# Tuning a Helical Minibinder Against a CdiI Immunity Protein Domain

The target is a CdiI immunity protein domain-containing protein from Actinomycetes.

Target sequence: MDEAPSERLVDQRVRNRAIEVLEVLADGDAGLYAVGVNEYFNHFFDYVDDDLPHDWRGLSTYTQEEVTRIELVLDEMLAALKATANLTTEREVAASGWPKRIAPIAREALGVMTQRGRFDEEREEVEPSHR

Starting binder, a minibinder of 94 residues: RELPLPDSENVSAAQLLRRLSGAINRKFARKILAVVGSKVGSAEDVKLSPEDLAELAEVVAEVFREAGLEASDEEAEEYARAYFAALVERELRR

Modelled complex:
């Protein structure tokens, strides 16, 4: 392996980042306050969106059940984005009820993802070896 | 360097920030993960090619136009550079 990682290795890293953002969402208001309004949304959409031909659903490191659960989180995050477009503070976004609504859905996705866990970020693996 | 996007009084700009993340998704986040997650020591080691910078700037300009904001080509590039740098810094914090 030269200096550039394979596409598979990058997919392993993306999966691990998706788990991190799900952890924030699963914490509801506490997650929102921990990272702030902008990071609460931006980190999720960095790794999960619908805009590109090679969308996140085809990531080589996801199972179909994982994709299904992440899609539910995505639907709620898109709805939250639209509903909170006029809100700029953590207090306002928390008061909207959206982080509390999203948290259980994110928790379910996180639960599914952590059954398989995280991949090593330096070696290709068929199955995740980190929790 | 902070992102040049707005404070709490500019709702359109907050929405722009959220949109930028969705528009630059895996294409640029993956480039960062390909470089920084390996062995990069500082944000200065991570450079956008002129082609990638132009593409990111076009996305920024489109998002600004959709929000009803005017931005020159130079302003769009400045925001693109700042946003990319912020993504790199986020990965280096790990």
């Amino acid at each position: 392996m030269d200096e550039a990682p394979s596409e598979r290795l990058v997919d392993q890293r993306v999966r691990n980042r998706a788990i991190e953002v799900l952890e924030v969402l699963a914490d509801g208001d506490a997650g929102l306050y921990a990272v702030g309004v902008n990071e609460y949304f931006n980190h999720f959409f960095d790794y999960v969106d619908d805009d590109l031909p090679h969308d996140w659903r085809g990531l080589s490191t996801y199972t179909q059940e994982e994709v299904t659960r992440i899609e539910l989180v995505l639907d709620e995050m898109l709805a939250a984005l639209k509903a909170t477009a006029n809100l700029t503070t953590e207090r306002e976004v928390a008061a909207s009820g959206w982080p509390k609504r999203i948290a259980p859905i994110a928790r379910e996705a996180l639960g599914v993802m952590t059954q398989r866990g995280r991949f090593d970020e330096e070696r290709e693996e068929v199955e995740p070896s980190h929790r | 360097r902070e992102l040049p996007l707005p404070d709490s009084e500019n709702v359109s700009a907050a929405q722009l920030l959220r949109r930028l993340s969705g528009a630059i998704n895996r294409k640029f986040a993956r480039k960062i993960l390909a470089v920084v997650g390996s062995k990069v020591g500082s944000a200065e080691d991570v450079k956008l090619s002129p082609e990638d910078l132009a593409e990111l700037a076009e996305v920024v300009a489109e998002v600004f136009r959709e929000a009803g904001l005017e931005a020159s080509d130079e302003e769009a590039e400045e925001y693109a550079r700042a946003y990319f740098a912020a993504l790199v810094e986020r990965e280096l914090r790990r």

Nothing here was measured in a laboratory: the structures and the effects of every mutation are computed by a structure prediction model.

## The far end of helix 1

Trial 1. Change: G37Y with K39L, made in the starting design, which is the first parent. Predicted effect on the binder's hold on the target: much looser. In the parent, binder Gly37 lightly touches target Arg13 and Glu122, while Lys39 has no lasting contact. With both mutations, the model no longer settles on a reliable placement. Tyrosine is far bulkier than glycine, so crowding may contribute. The parent stays.

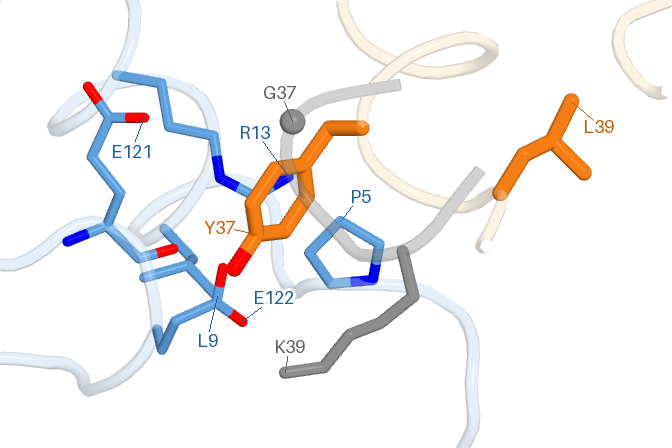
Close-up of G37Y and K39L near target Pro5, Leu9, Arg13, Glu121 and Glu122, with the old side chains gray, the new ones orange and the target's residues blue. These views use one predicted model apiece and draw its polar contacts as dashes; the text goes by what most predictions agree on, which may be fewer bonds.

Trial 2. If the binder takes on V11I and A34D, its engagement with the target will likely be impaired. Binder Val11, in a loop, grazes target Asn86 and Thr88; Ala34, on helix 1, rests against target Pro5. The double mutant has no dependable predicted pose. Aspartate puts a charge where a small nonpolar side chain met a proline, which may be a poor exchange. The parent is kept.

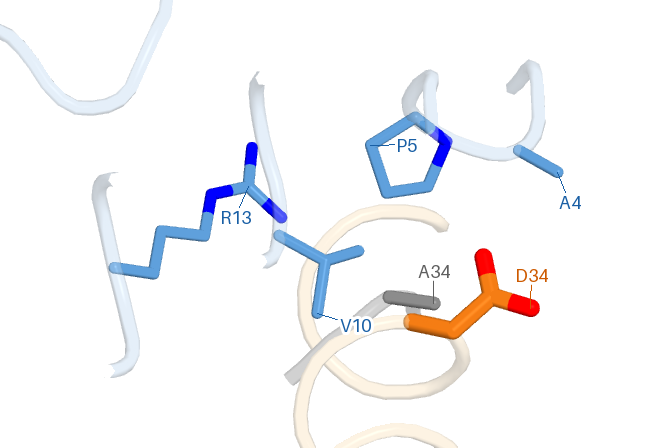
Close-up of A34D, with target residues Ala4, Pro5, Val10 and Arg13.

Trial 3. Against the parent, L33R with K39I likely loses on binding, and by a wide margin. Binder Leu33 sits on helix 1 against target Arg13, Val14 and Arg17, and its backbone hydrogen-bonds to Arg13. Lys39 again starts without a steady partner. The model cannot place the mutant with confidence. Arginine at 33 would bring positive charge towards two target arginines, a plausible source of repulsion. Neither mutation is carried forward.

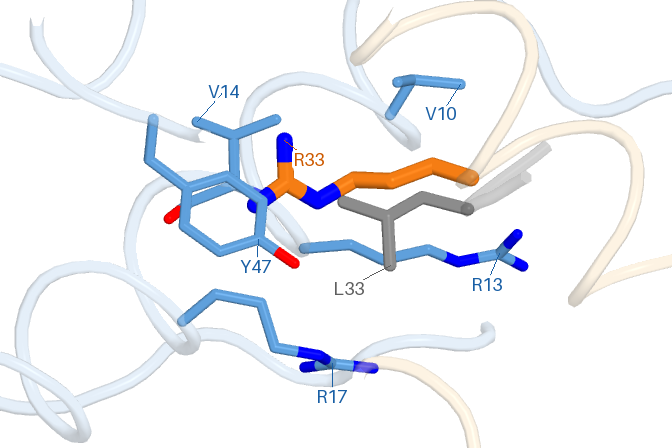
Close-up of L33R, with target residues Arg13, Val14, Arg17, Val10 and Tyr47.

## Helix 1 beside the target's acidic loop

Trial 4. There is reason to expect that N25Y, R26H and E91M together make binding to the target weaker. In the parent, binder Asn25 packs against target Leu52, and the Arg26 side chain hydrogen-bonds to the backbone of Asp55 while lying against Asp55 and Trp56. On helix 3, Glu91 forms a salt bridge with target Arg17 and a hydrogen bond with Tyr47. The triple mutant's pose is unreliable. Uncharged methionine cannot keep that salt bridge, which may be part of the cost. The parent stands.

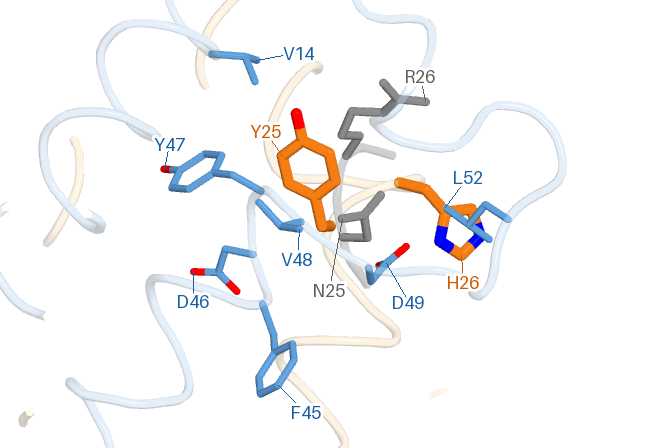
Close-up of N25Y and R26H, with target residues Val14, Phe45, Asp46, Tyr47, Val48, Asp49 and Leu52.

Trial 5. Where S21E, R26K and A80G are made, this binder's predicted affinity climbs. Lys26 now packs on target Phe45, Asp49, Asp51 and Leu52, with salt bridges to both aspartates. Glu21 only brushes Asn38 and Asn42, where Ser21 had packed on Asn42 and Phe45. Residue 80 has no steady contact before or after. The pose shifts: binder Arg30 adds a salt bridge with target Glu7 and packing on His54, while Arg18 loses Phe41 and its bond to the Leu87 backbone, and Glu91 loses its bond to Tyr47. Lysine's charge among acidic residues probably helps, though the three mutations are not separated. All three carry forward into a new parent.

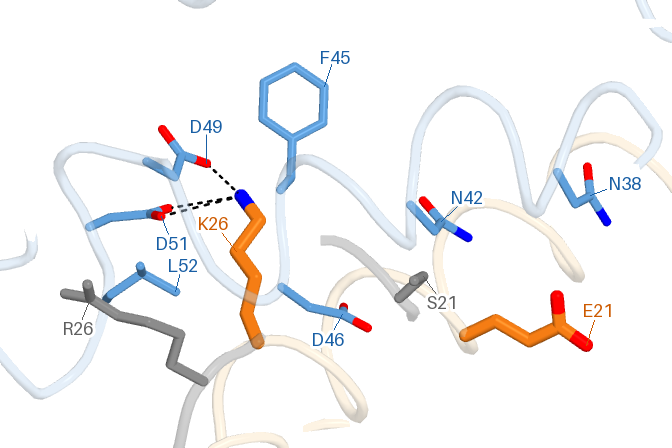
Close-up of S21E and R26K, with target residues Asn38, Asn42, Phe45, Asp46, Asp49, Asp51 and Leu52.

Trial 6. Change: N25Q with A54R. Predicted effect on the binder's hold on the target: looser. In the new parent, Asn25 packs on target Asp46, and Gln25 does the same. Residue 54, on helix 2, is away from the target either way. Elsewhere the binder loses Arg18's backbone hydrogen bond to Asn42, Lys26's packing on Phe45 and Ala29's packing on Asp46. The contacts at the mutated positions do not explain the drop. The parent remains.

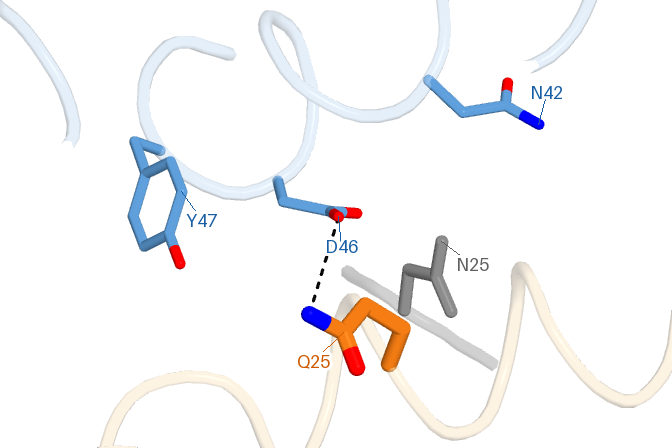
Close-up of N25Q, with target residues Asn42, Asp46 and Tyr47.

Trial 7. If the binder takes on K26Q and R90Y, its engagement with the target will likely be badly impaired. The parent's Lys26 holds target Asp49 and Asp51 through salt bridges, and Arg90, on helix 3, pairs with Asp46. The model finds no trustworthy placement for the mutant. Both changes remove a positive charge facing acidic residues, which plausibly matters, though their shares are unknown. The parent is unchanged.

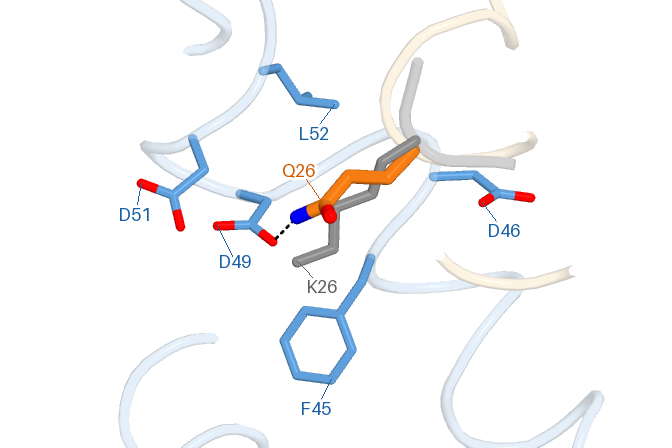
Close-up of K26Q, with target residues Phe45, Asp46, Asp49, Asp51 and Leu52.

## The start and middle of helix 1

Trial 8. Against the parent, R18Y, E21Y and A34S together likely lose on binding. Arg18 packs on target Asn38 and its backbone hydrogen-bonds to Asn42; Tyr18 packs on both asparagines, but that hydrogen bond is gone. Tyr21 lacks even the light touches of Glu21, and Ser34 repeats Ala34's faint contacts with Pro5, Val10 and Arg13. Binder Asn25 gains a hydrogen bond to Asp46, while Lys26 loses Phe45 and Ala29 loses Tyr47. Those lost packing contacts may outweigh the gain. The parent stays.

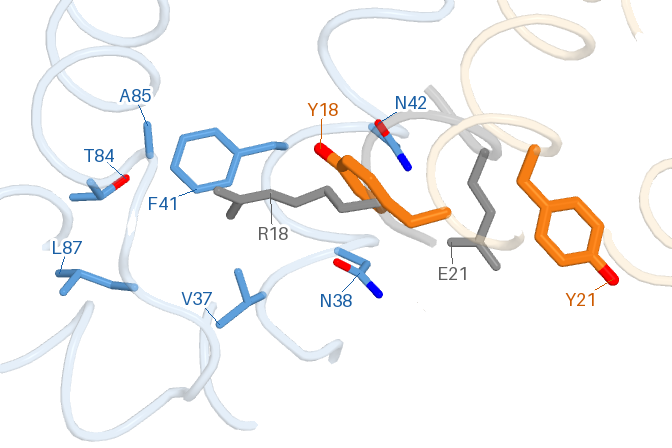
Close-up of R18Y and E21Y, with target residues Val37, Asn38, Phe41, Asn42, Thr84, Ala85 and Leu87.

Trial 9. There is reason to expect that L17E, K27E and R30F together make binding to the target neither stronger nor weaker. Arg30 has salt bridges with target Glu7 and Asp11 and packs on Val10 and His54; Phe30 instead packs on Val14, Tyr47 and His54. Glu17 gains a faint touch on Asn38, and residue 27 grazes Pro53 in both versions. Elsewhere, Gln15, Arg18 and Arg90 gain contacts with Asn86, Phe41 and His43, while Lys26 loses its salt bridge to Asp51. Aromatic packing may offset the lost charge pairs. With no predicted advantage, the mutations are not carried forward.

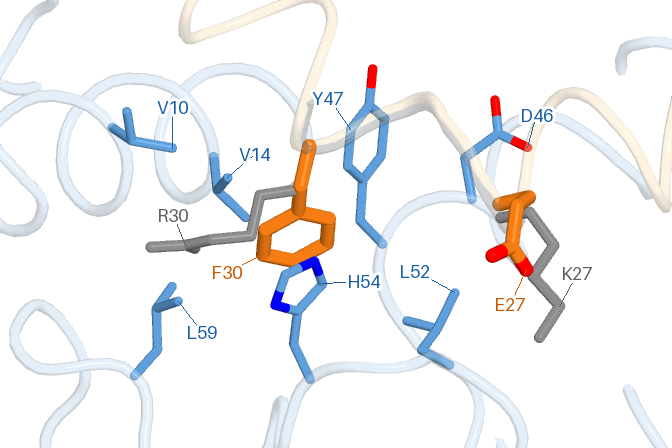
Close-up of K27E and R30F, with target residues Val10, Val14, Asp46, Tyr47, Leu52, His54 and Leu59.

Trial 10. Where R18K, E21I and K39R are made, this binder's predicted affinity slips a long way. In the parent, Arg18 packs on target Asn38 with its backbone bonded to Asn42, Glu21 brushes the same two residues, and Lys39 now packs on Asp2. The mutant has no confident placement. Positions 18 and 39 keep their positive charge, so loss of charge there cannot be the reason; the contacts leave the result unexplained. The parent is retained.

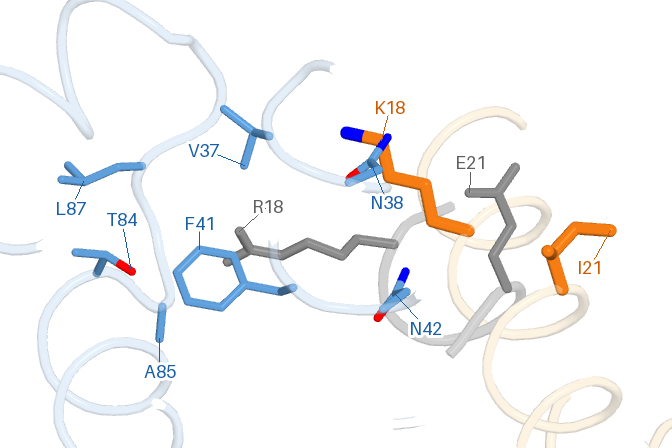
Close-up of R18K and E21I, with target residues Val37, Asn38, Phe41, Asn42, Thr84, Ala85 and Leu87.

## Helix 3 and the helix 1 positions around it

Trial 11. Change: A34V, S38V and E91Q. Predicted effect on the binder's hold on the target: much looser. Binder Ala34 touches target Pro5, Val10 and Arg13 lightly, and Ser38 grazes Asp2. Glu91 makes the firmer contact, a salt bridge with Arg17. The model offers no reliable pose for the mutant. Glutamine is similar in size to glutamate but uncharged, so losing the salt bridge may contribute. The parent stands.

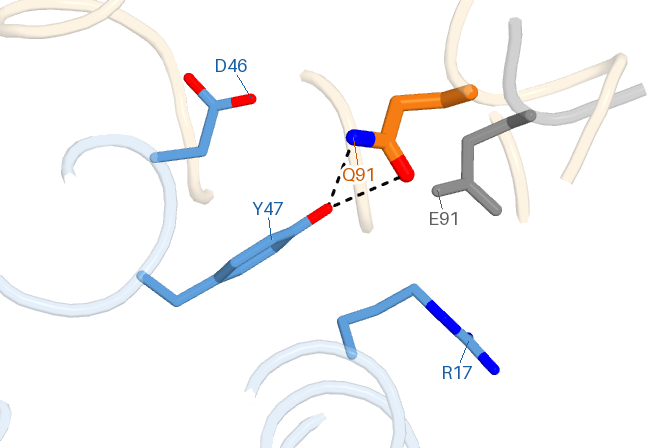
Close-up of E91Q, with target residues Arg17, Asp46 and Tyr47.

Trial 12. If the binder takes on G22Q, A34V and R90T, its engagement with the target will likely be impaired. Gln22 packs on target Leu81, where Gly22 had merely touched Asn42. Val34 keeps only a light contact with Val10. Thr90 loses Arg90's salt bridge with Asp46 and just reaches Glu39. The pose shifts, giving Gln15 and Arg18 new contacts but costing Arg18, Asn25 and Lys26 some of theirs. The missing charge at 90 is a likely contributor. The parent is kept.

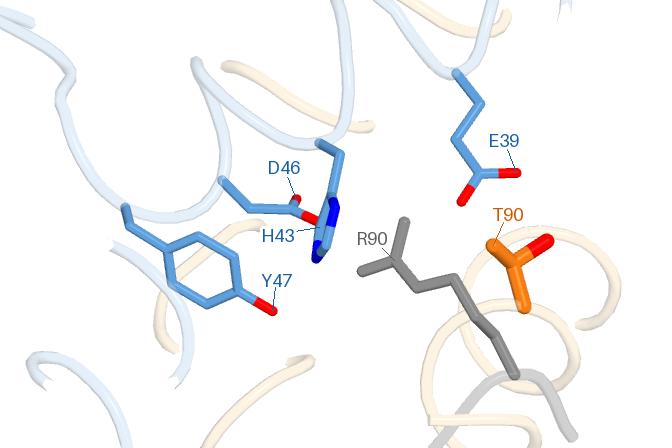
Close-up of R90T, with target residues Glu39, His43, Asp46 and Tyr47.

Trial 13. Against the parent, G22S, K26I and A34Q together likely lose on binding, and heavily. Gly22 and Ala34 touch the target only lightly, whereas Lys26 packs on Phe45 and Leu52 and forms salt bridges with Asp49 and Asp51. The mutant cannot be placed with confidence. Isoleucine might still suit the nonpolar neighbors, but it cannot pair with the aspartates, a probable part of the loss. The parent is unchanged.

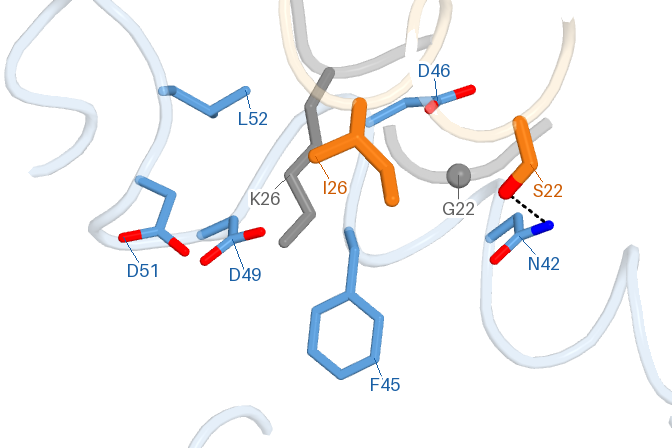
Close-up of G22S and K26I, with target residues Asn42, Phe45, Asp46, Asp49, Asp51 and Leu52.

## Along the target-facing side of helix 1

Trial 14. There is reason to expect that N25Q with K26R makes binding to the target much weaker. Gln25 keeps its packing on target Asp46 and adds a hydrogen bond. Arg26, however, has only light contacts around Asp49 and Leu52, without the salt bridges Lys26 makes. Arginine is also positive, so charge alone does not seem to be enough at 26; size and fit may count too. The parent remains.

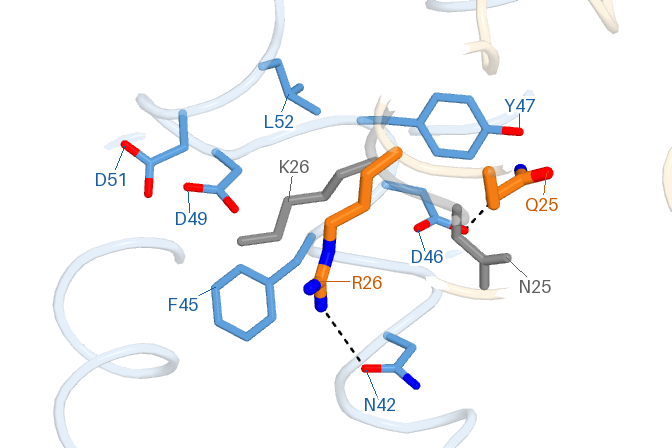
Close-up of N25Q and K26R, with target residues Asn42, Phe45, Asp46, Tyr47, Asp49, Asp51 and Leu52.

Trial 15. Where N25D, A29M and V36I are made, this binder's predicted affinity slips sharply. Asp25 still packs on target Asp46, but now sets one negative charge beside another. Met29 keeps Ala29's packing on Tyr47 and loses that on Asp46; Ile36 loses Val36's faint touch on Arg13. Arg18's backbone bond to Asn42 and Lys26's packing on Asp49 also vanish. Repulsion at 25 is a reasonable suspect, not an isolated cause. The parent stays.

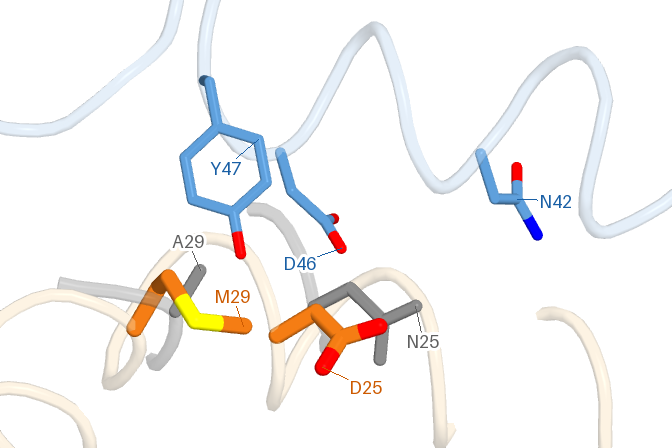
Close-up of N25D and A29M, with target residues Asn42, Asp46 and Tyr47.

Trial 16. Change: Q15L, G22Q and V36G. Predicted effect on the binder's hold on the target: looser. Gln22 packs on target Asn42 and hydrogen-bonds to it, more than Gly22 managed. Leu15 loses light touches on Ala85 and Thr88, and Gly36 stays at the margin near Arg13 and Glu122. Lys26 loses Phe45, Ala29 loses Asp46 and Tyr47, and Glu91 comes near the like-charged Glu121. The gain at 22 may simply be too small to cover these losses. The parent is retained.

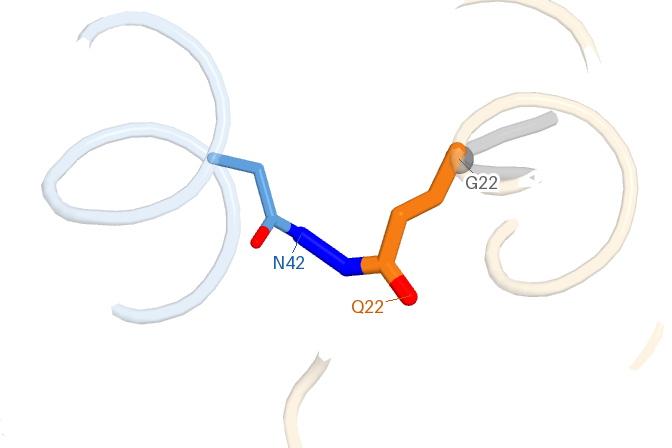
Close-up of G22Q, with target residue Asn42.

Trial 17. If the binder takes on R18F and G37P, its engagement with the target will likely be greatly enhanced. Phe18 packs on target Asn38, Phe41, Asn42 and Leu81, and the backbone bond to Asn42 survives. Pro37 packs on Arg13, which Gly37 did not steadily contact. Binder Asn25 and Arg90 gain hydrogen bonds to Asp46 and Tyr47, while Lys26 gives up its salt bridge to Asp51. Phenylalanine's nonpolar ring probably suits Phe41 and Leu81, but the two mutations are not tested apart. Both carry forward into a new parent.

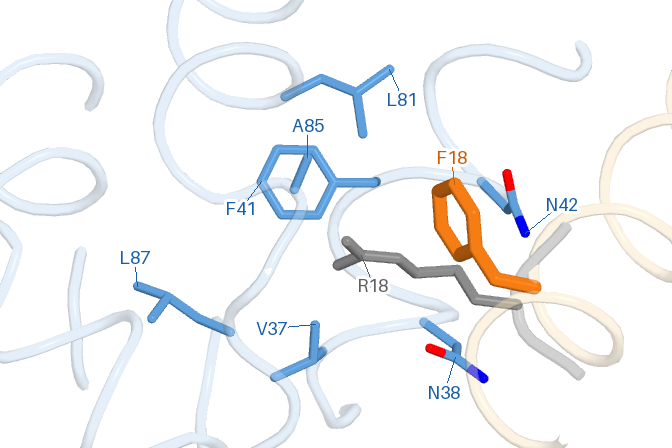
Close-up of R18F, with target residues Val37, Asn38, Phe41, Asn42, Leu81, Ala85 and Leu87.

Trial 18. Against the parent, L33F with K39R likely loses on binding, by a large margin. Leu33 still packs on target Arg13, Val14 and Arg17, with its backbone bonded to Arg13, and Lys39 now pairs with Asp2 in a salt bridge. The mutant has no dependable pose. Phenylalanine is larger than leucine and may not fit the same space. The parent stays.

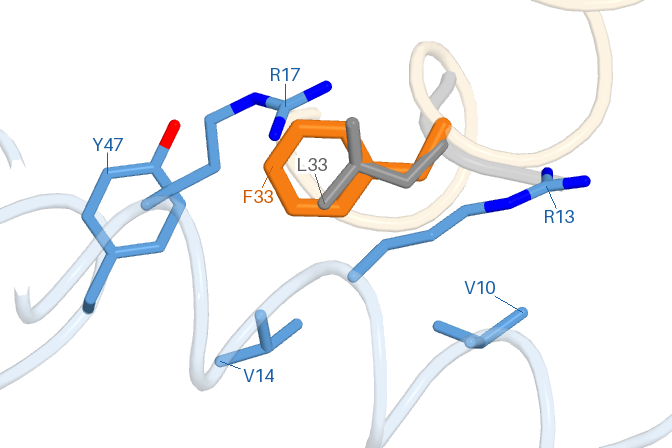
Close-up of L33F, with target residues Val10, Arg13, Val14, Arg17 and Tyr47.

The best design overall is the one from trial 17, carrying R18F, S21E, R26K, G37P and A80G, and it is predicted to bind far better than the start.

Final binder: RELPLPDSENVSAAQLLFRLEGAINKKFARKILAVVPSKVGSAEDVKLSPEDLAELAEVVAEVFREAGLEASDEEAEEYGRAYFAALVERELRR

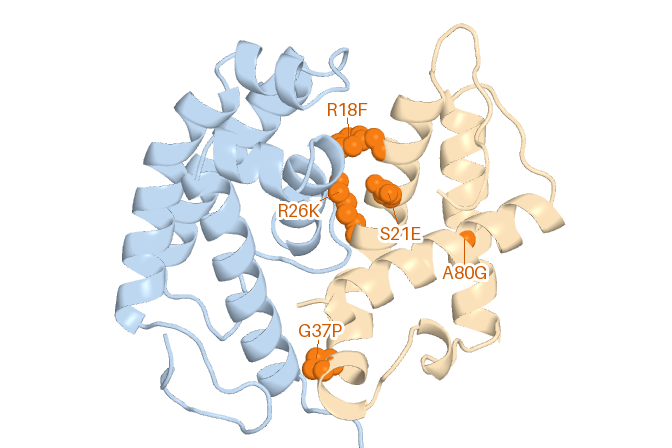
The whole final complex, with the target pale blue, the binder pale orange and the side chains that differ from the start shown as orange spheres.

## What this target wants from a binder

The predictions favor a long helix 1 with a mixed face. At position 18, an aromatic, nonpolar phenylalanine suits target Phe41 and Leu81; tyrosine there, in other company, does not help. At 26, lysine answers the acidic loop around Asp49, and every replacement tried in its place falls short, arginine included. Leucine at 33 fits between target Arg13, Val14 and Arg17. Small alanines at 29 and 34 and asparagine at 25 are best left alone.

Charge pairs frame this core: Arg90 with target Asp46, Glu91 with Arg17, Lys39 with Asp2. Arg30 pairs with Glu7 and Asp11, though phenylalanine there appears tolerated. Proline at 37 accompanies the largest predicted gain, but its own share is unknown.

The predictions advise against adding negative charge beside Asp46, positive charge at 33, or uncharged side chains at 26, 90 and 91. Most mutations were tried in groups, so these are leanings rather than rules.